# Binder edits against a MarR family transcriptional regulator from Thermodesulfobacteriota

Target sequence: MNERMNKLGAIILRVFNMAVQNEKKPRNFGISELLYPSEIHMVMLVGDNPGAHLSELARRAGITRGAVSQVVNKLEKKNLICKDYGPKNNLRMVPVLTEKGKAAYLAHEKYHEEINIDIYAYVREMSEDDFGVVYAFLRKIEKMGEKLK

Starting binder, the initial reference: DDDDDDDDELFFFLLYVMLSYLALAKRSGRPINSEDAKILIKVFKKFLKNFNKEDKKILREKAIKFNELKKEKGFEEAMKEFIKDLKEFLKELD

Structure prediction before any mutation:
Amino acid sequence: MNERMNKLGAIILRVFNMAVQNEKKPRNFGISELLYPSEIHMVMLVGDNPGAHLSELARRAGITRGAVSQVVNKLEKKNLICKDYGPKNNLRMVPVLTEKGKAAYLAHEKYHEEINIDIYAYVREMSEDDFGVVYAFLRKIEKMGEKLK
Amino acid sequence: DDDDDDDDELFFFLLYVMLSYLALAKRSGRPINSEDAKILIKVFKKFLKNFNKEDKKILREKAIKFNELKKEKGFEEAMKEFIKDLKEFLKELD
């Protein structure tokens, strides 16, 4: 393993450990309930896709319909989502944000703007060449598992 | 059987798995399983310090199994089995 790979591995390991710790910590998003990052991200997915049923949300998130249903049920118990079955009581339920869910949605948007503004600006202001290098590296990581024979 | 090329492929595969584990956790409705995360961290740490040639070969076989299972049963099931395989792998190292 060469020096560059060792340095990269060490940094990535630290970032992974920090990301794991952050994903384990529920937070308040301007409402009384604590939400895990995965739960608030489902709130965002529902808010960004009005009218989407569970199968469509699952496709967008890259997880199973059952996993989406489990999170939606948790959010319903927390009064952040309600279930809309439509005017003819069809079998394909649509999750919809409650007023409390909309408040969490907006607080999360504001939190990201306030906390991550430097990172967003850095990425936005990258030259096309620099962005291309970072993107190509991440794409190579994504495809590496498919190349092992 | 190029050792340096095999190391690079395993390095990027482990990165792929670790990043994909975080992405799955973000998309699921469940907190991260600390035990599973510790297994991934421990394997990667040992890989960076130095696995012997036989240990790297075994890890590569588990990686190939992961890719096959991912195609057959999807990413979540493949990850679950991979972490199980890594737990067994770590016991054999000690």
């Amino acid at each position: 393993m060469n020096e560059r790979m060792n340095k990269l591995g060490a940094i990535i390991l630290r970032v992974f450990n920090m990301a794991v710790q952050n994903e384990k910590k529920p937070r308040n998003f301007g409402i009384s309930e604590l939400l895990y990052p995965s739960e608030i991200h489902m709130v965002m997915l529902v808010g960004d896709n009005p009218g989407a049923h569970l199968s469509e949300l699952a496709r967008r998130a890259g997880i199973t319909r059952g996993a989406v249903s489990q999170v939606v049920n948790k959010l319903e118990k927390k009064n952040l989502i309600c279930k809309d079955y439509g005017p003819k009581n069809n079998l394909r339920m649509v999750p919809v944000l409650t007023e409390k869910g909309k408040a969490a949605y907006l607080a999360h948007e504001k939190y990201h703007e306030e906390i991550n503004i430097d990172i967003y600006a850095y990425v936005r202001e990258m030259s096309e060449d620099d962005f291309g290098v970072v993107y190509a590296f991440l794409r190579k990581i994504e495809k590496m598992g498919e190349k092992l024979k | 059987d190029d050792d340096d090329d095999d190391d690079d492929e395993l390095f990027f595969f482990l990165l792929y798995v670790m990043l994909s584990y975080l992405a799955l956790a973000k998309r699921s409705g469940r907190p991260i399983n600390s035990e599973d995360a510790k297994i991934l961290i421990k394997v990667f740490k040992k890989f960076l310090k130095n696995f012997n040639k036989e240990d790297k070969k075994i890890l590569r076989e588990k990686a190939i199994k992961f890719n096959e299972l991912k195609k057959e049963k999807g990413f979540e099931e493949a990850m679950k089995e991979f972490i199980k395989d890594l737990k067994e792998f770590l016991k054999e190292l000690d």

All structures and binding outcomes here are computed predictions, not measurements.

## 1. E9F, G29Y and L48N

Binder Glu9 (helix 1) lay against target Met144 and Leu148, loop residue Gly29 grazed target Ser38, Glu39, Val71 and Lys74, and Leu48 (helix 2) met target Gly9. Predicted binding was reduced. No reliable pose emerged, so crowding by the new rings could not be distinguished from lost hydrophobic contact at position 48.

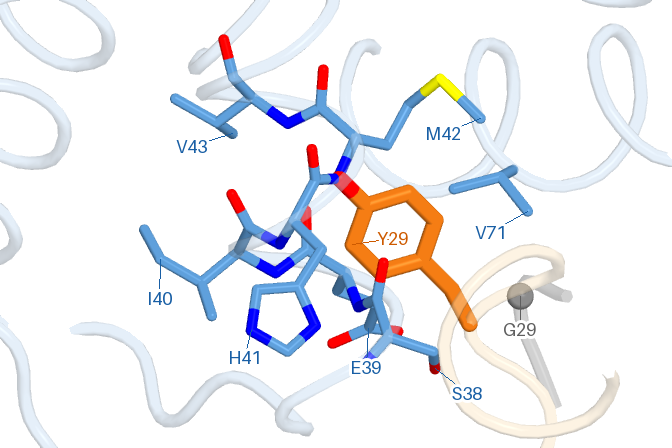
G29Y, overlaid on the earlier pose, near target Ser38 to Val43 and Val71 (old side chain gray, new orange, target blue). Only one of the repeated predictions is pictured each time, with dashes for its possible hydrogen bonds; the text goes by what most predictions agree on, which may be fewer bonds.

## 2. F13I, S28N and I32A

In helix 1, binder Phe13 covered target Gly145 and Leu148, while Ser28 brushed target Ile63 and Val71. Loop residue Ile32 contacted target Val20, Glu23 and Lys24. The edits reduced predicted binding. The pose was uncertain, although smaller side chains at 13 and 32 may have covered less surface.

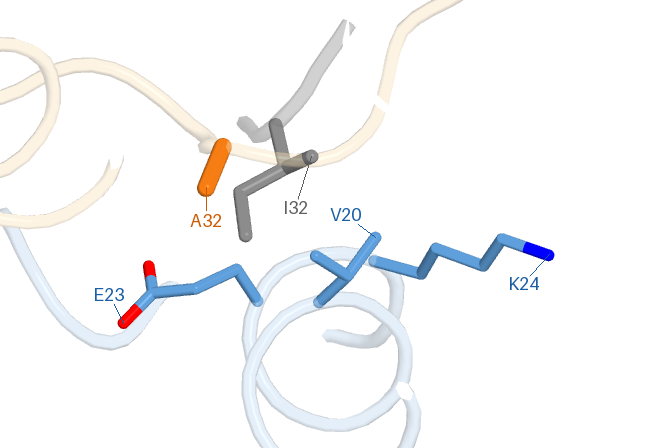
I32A with target Val20, Glu23 and Lys24.

## 3. E9D and S34D

Binder Glu9 touched target Met144 and Leu148, and Ser34 (helix 2) just reached target Lys24. Predicted binding was again reduced. Without a dependable pose, contacts offered no explanation.

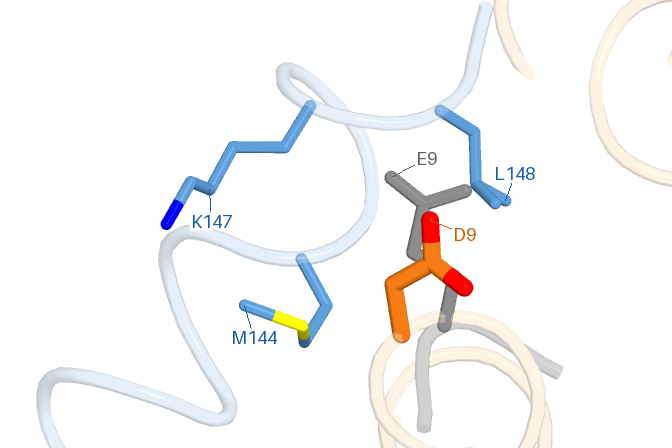
E9D with target Met144, Lys147 and Leu148.

## 4. D8K and F11L

In helix 1, binder Asp8 skimmed target Met5, while Phe11 rested on target Met1, Met5, Leu8 and Gly9. This design showed reduced predicted binding. It could not be placed confidently, and either the charge reversal or the lost ring could have been responsible.

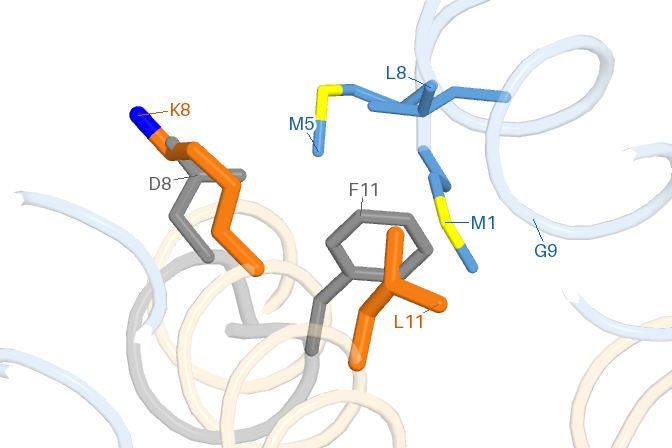
F11L and D8K with target Met1, Met5, Leu8 and Gly9.

## 5. E9I and F11M

These edits replaced binder Glu9, beside target Met144 and Leu148, and Phe11, on the target's N-terminal patch. Predicted binding was reduced. The pose was unresolved, but flexible methionine, like leucine, may have been a poor substitute for a broad aromatic face.

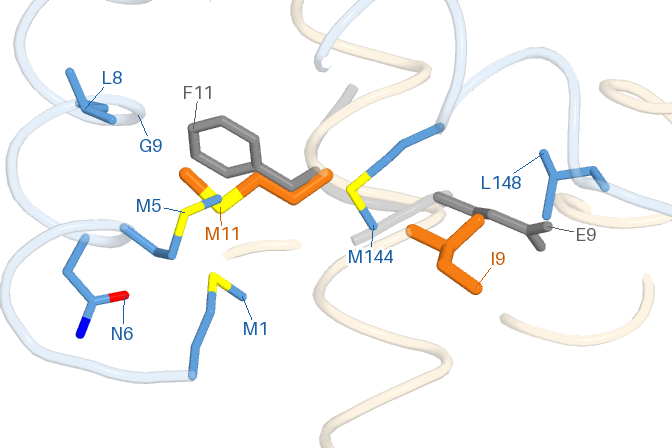
F11M and E9I with target Met1, Met5, Asn6, Leu8, Gly9, Met144 and Leu148.

## 6. I32T and F44H

Binder Ile32 adjoined target Val20, Glu23 and Lys24, and Phe44 (helix 2) covered target Gly9 and Leu13. Together the edits reduced predicted binding. No trustworthy pose resulted; both added polarity against largely nonpolar surface, a plausible cost.

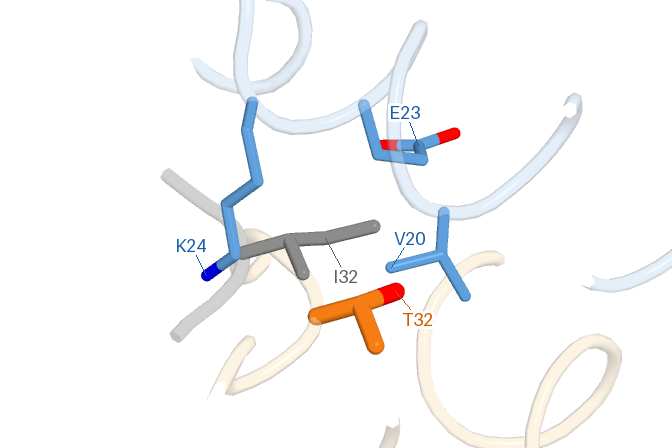
I32T with target Val20, Glu23 and Lys24.

## 7. L22F and L48M

Binder Leu22 (helix 1) nestled against target Phe16, Ala19 and Val20, and Leu48 met target Gly9. Reduced predicted binding followed. Both edits preserved hydrophobicity, suggesting that shape mattered, though no firm pose confirmed this.

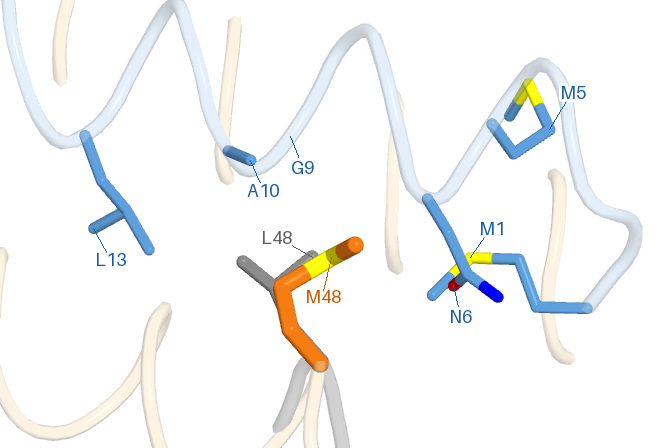
L48M with target Met1, Met5, Asn6, Gly9, Ala10 and Leu13.

## 8. F13I and K70L

Binder Phe13 lay over target Gly145 and Leu148, and Lys70 (helix 3) lightly touched target Glu146. Predicted binding was reduced, leaving the starting binder as the reference. The pose was again uncertain. Both designs containing F13I had lost ground, hinting that the ring mattered, but neither isolated it.

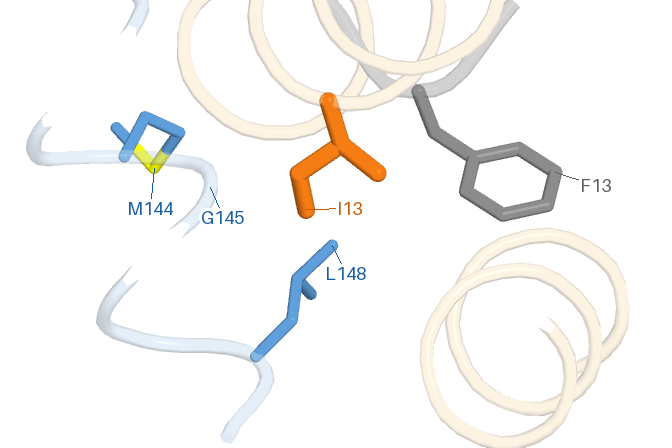
F13I with target Met144, Gly145 and Leu148.

## 9. F12L, L15T and K26R

All three positions lay in helix 1. Binder Phe12 contacted target Met5, Phe137, Ile141 and Met144; Leu15 met target Ile12 and Ile141; and Lys26 leaned on target His41. Predicted binding improved, and this design became the reference.

Leu12 kept its predecessor's partners except Met5, Thr15 kept both, and Arg26 added a salt bridge to target Glu23. Binder Phe11 and Phe44 also reached target Ile12, while Asp7 replaced Phe11 on target Met1. The smaller side chains may have allowed closer seating, or the charge pair may have helped.

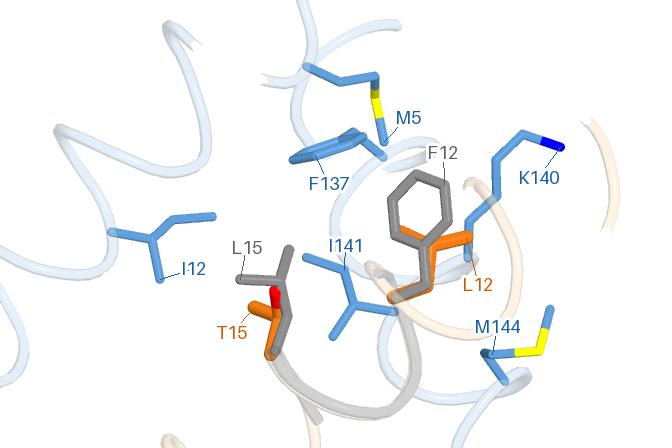
F12L and L15T with target Met5, Ile12, Phe137, Lys140, Ile141 and Met144.

## 10. D8V and E9D

Binder Asp8 grazed target Met5, and Glu9 bordered target Met144 and Leu148. The pair improved predicted binding and was carried forward. Contacts stayed the same and did not explain the gain, although valine may suit a neighboring methionine better than a carboxylate does.

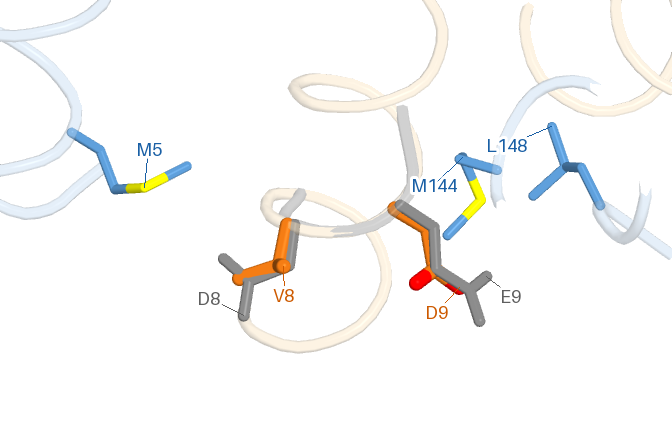
E9D and D8V with target Met5, Met144 and Leu148.

## 11. R26N and R60E

Binder Arg26 formed a salt bridge with target Glu23 and a hydrogen bond with His41, while Arg60 (helix 3) hydrogen-bonded to the backbone of target Lys149. Predicted binding was reduced, so the reference stood.

Asn26 still touched His41 but offered Glu23 only a hydrogen bond, and Glu60 made no lasting contact. Binder Asp9 traded target Leu148 for a salt bridge with Lys147, which apparently did not compensate for the arginines.

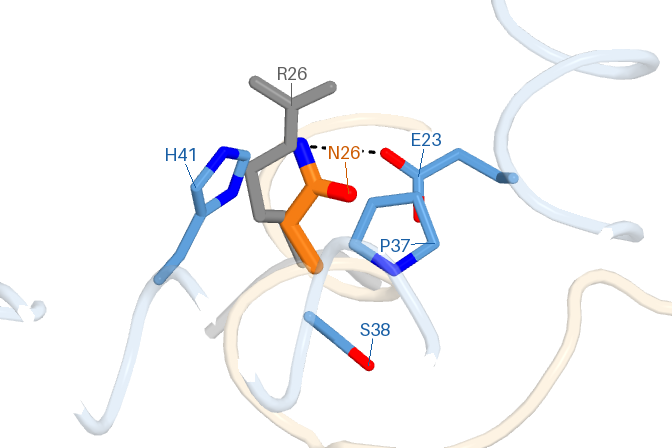
R26N with target Glu23, Pro37, Ser38 and His41.

## 12. L24H and I32P

Binder Leu24 (helix 1) had no persistent target contact, and Ile32 sat against target Val20 and Glu23. Improved predicted binding made this the new reference.

His24 brushed target Gly62 and Ile63, Pro32 retained both partners, and binder Met18 and Ile41 gained contact with target Leu13. Unlike alanine or threonine, proline restricts the backbone, and it may have steadied the loop while preserving nonpolar contact.

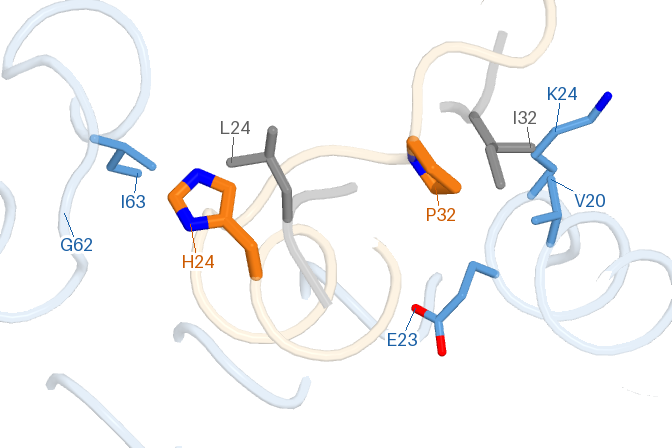
I32P and L24H with target Val20, Glu23, Lys24, Gly62 and Ile63.

## 13. P31L and S34D

Binder Pro31, in the loop, only skimmed target Glu23, Lys24 and Ser38, and Ser34 scarcely reached Lys24. Predicted binding improved, and both edits were kept.

Leu31 settled against the ring of target Tyr36, and Asp34 formed a salt bridge with Lys24; either could have helped. E9D and S34D, unfavorable together in design 3, now coexisted in the reference, suggesting that their effect depended on the surrounding sequence.

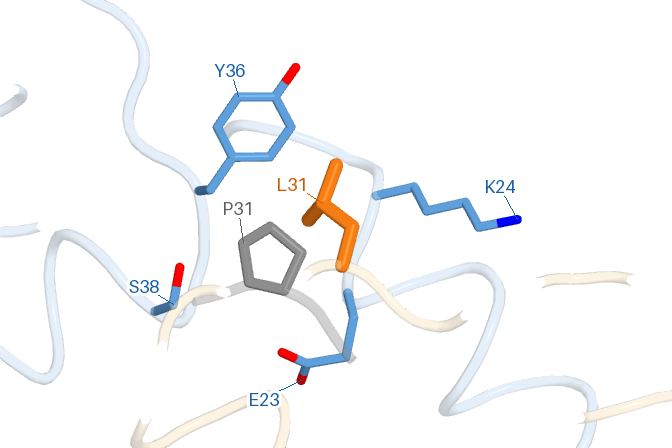
P31L with target Glu23, Lys24, Tyr36 and Ser38.

## 14. D1S and L22V

Binder Asp1, at the N terminus, made no stable contact, whereas Leu22 touched target Phe16, Ala19 and Val20. With predicted binding improved, this design replaced the reference.

Ser1 remained unengaged, and Val22 exchanged target Val20 for Glu23. Considered alongside L22F, this suggested that a compact side chain suited the site, although D1S could have contributed.

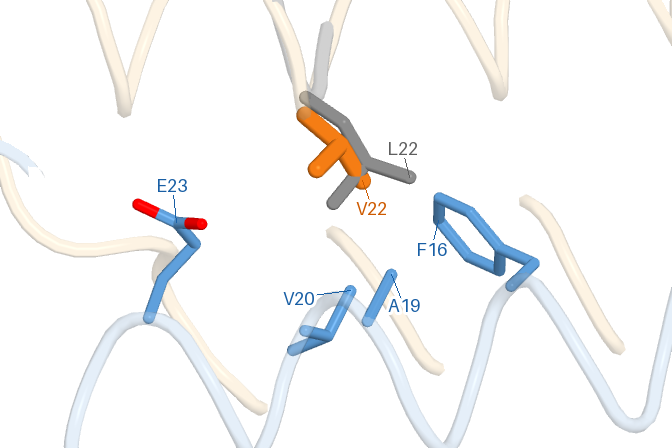
L22V with target Phe16, Ala19, Val20 and Glu23.

## 15. A37L, L40Y and L48S

In helix 2, binder Ala37 met target Phe16 and Val20, Leu40 touched Phe16, and Leu48 covered target Met1 and Gly9. Predicted binding was greatly reduced, and the edits were discarded.

Leu37 kept both partners, but Tyr40 lost steady contact and Ser48 merely grazed target Met1 and Asn6. Binder Leu31 also left target Tyr36. Extra bulk near Phe16 and lost hydrophobic coverage at position 48 were plausible causes.

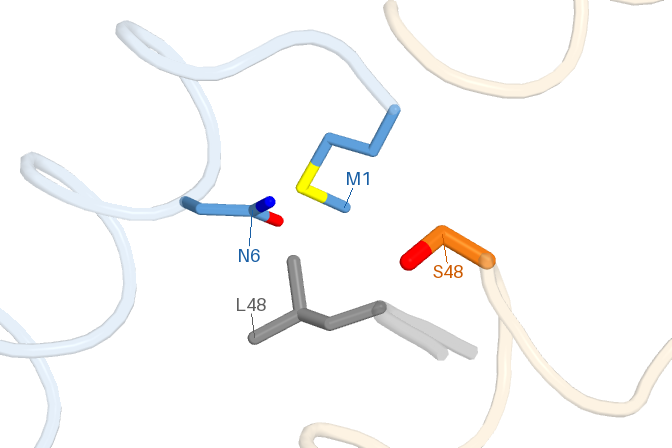
L48S with target Met1 and Asn6, the old binder overlaid on the new pose.

## What the predictions favor

Design 14 was best overall, with a confidently modelled interface and predicted binding greatly improved over the start.

Final sequence: SDDDDDDVDLFLFLTYVMLSYVAHARRSGRLPNDEDAKILIKVFKKFLKNFNKEDKKILREKAIKFNELKKEKGFEEAMKEFIKDLKEFLKELD

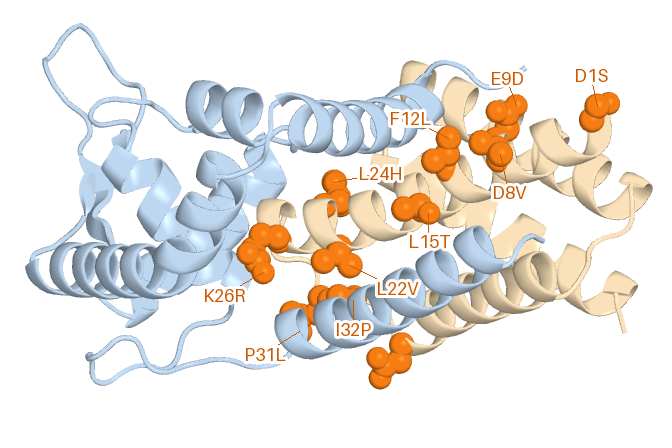
The final complex, with the target pale blue, the binder pale orange and changed side chains as orange spheres.

Since edits always came in groups, individual preferences remain inferences. The predictions favor a mainly hydrophobic interface. Binder Phe11, Phe44 and Leu48 covered the target's N-terminal helix around Gly9, while Leu12, Phe13 and Tyr16 engaged its C-terminal helix around Met144, with compact Thr15 bridging the two. Target Phe16 was surrounded by binder Met18, Tyr21, Val22, Ala37, Leu40 and Ile41.

Around this core, the predictions favor a positive side chain at binder position 26 for target Glu23, a negative one at 34 for Lys24, leucine at 31 for Tyr36, and proline at 32. They also favor retaining hydrogen-bond donors at 27, 60, 67 and 70 for the target backbone. They discourage removing the aromatic rings at 11 and 13, adding bulk at 22, 37 or 40, placing polar residues at 44 or 48, and giving up the arginines at 26 and 60.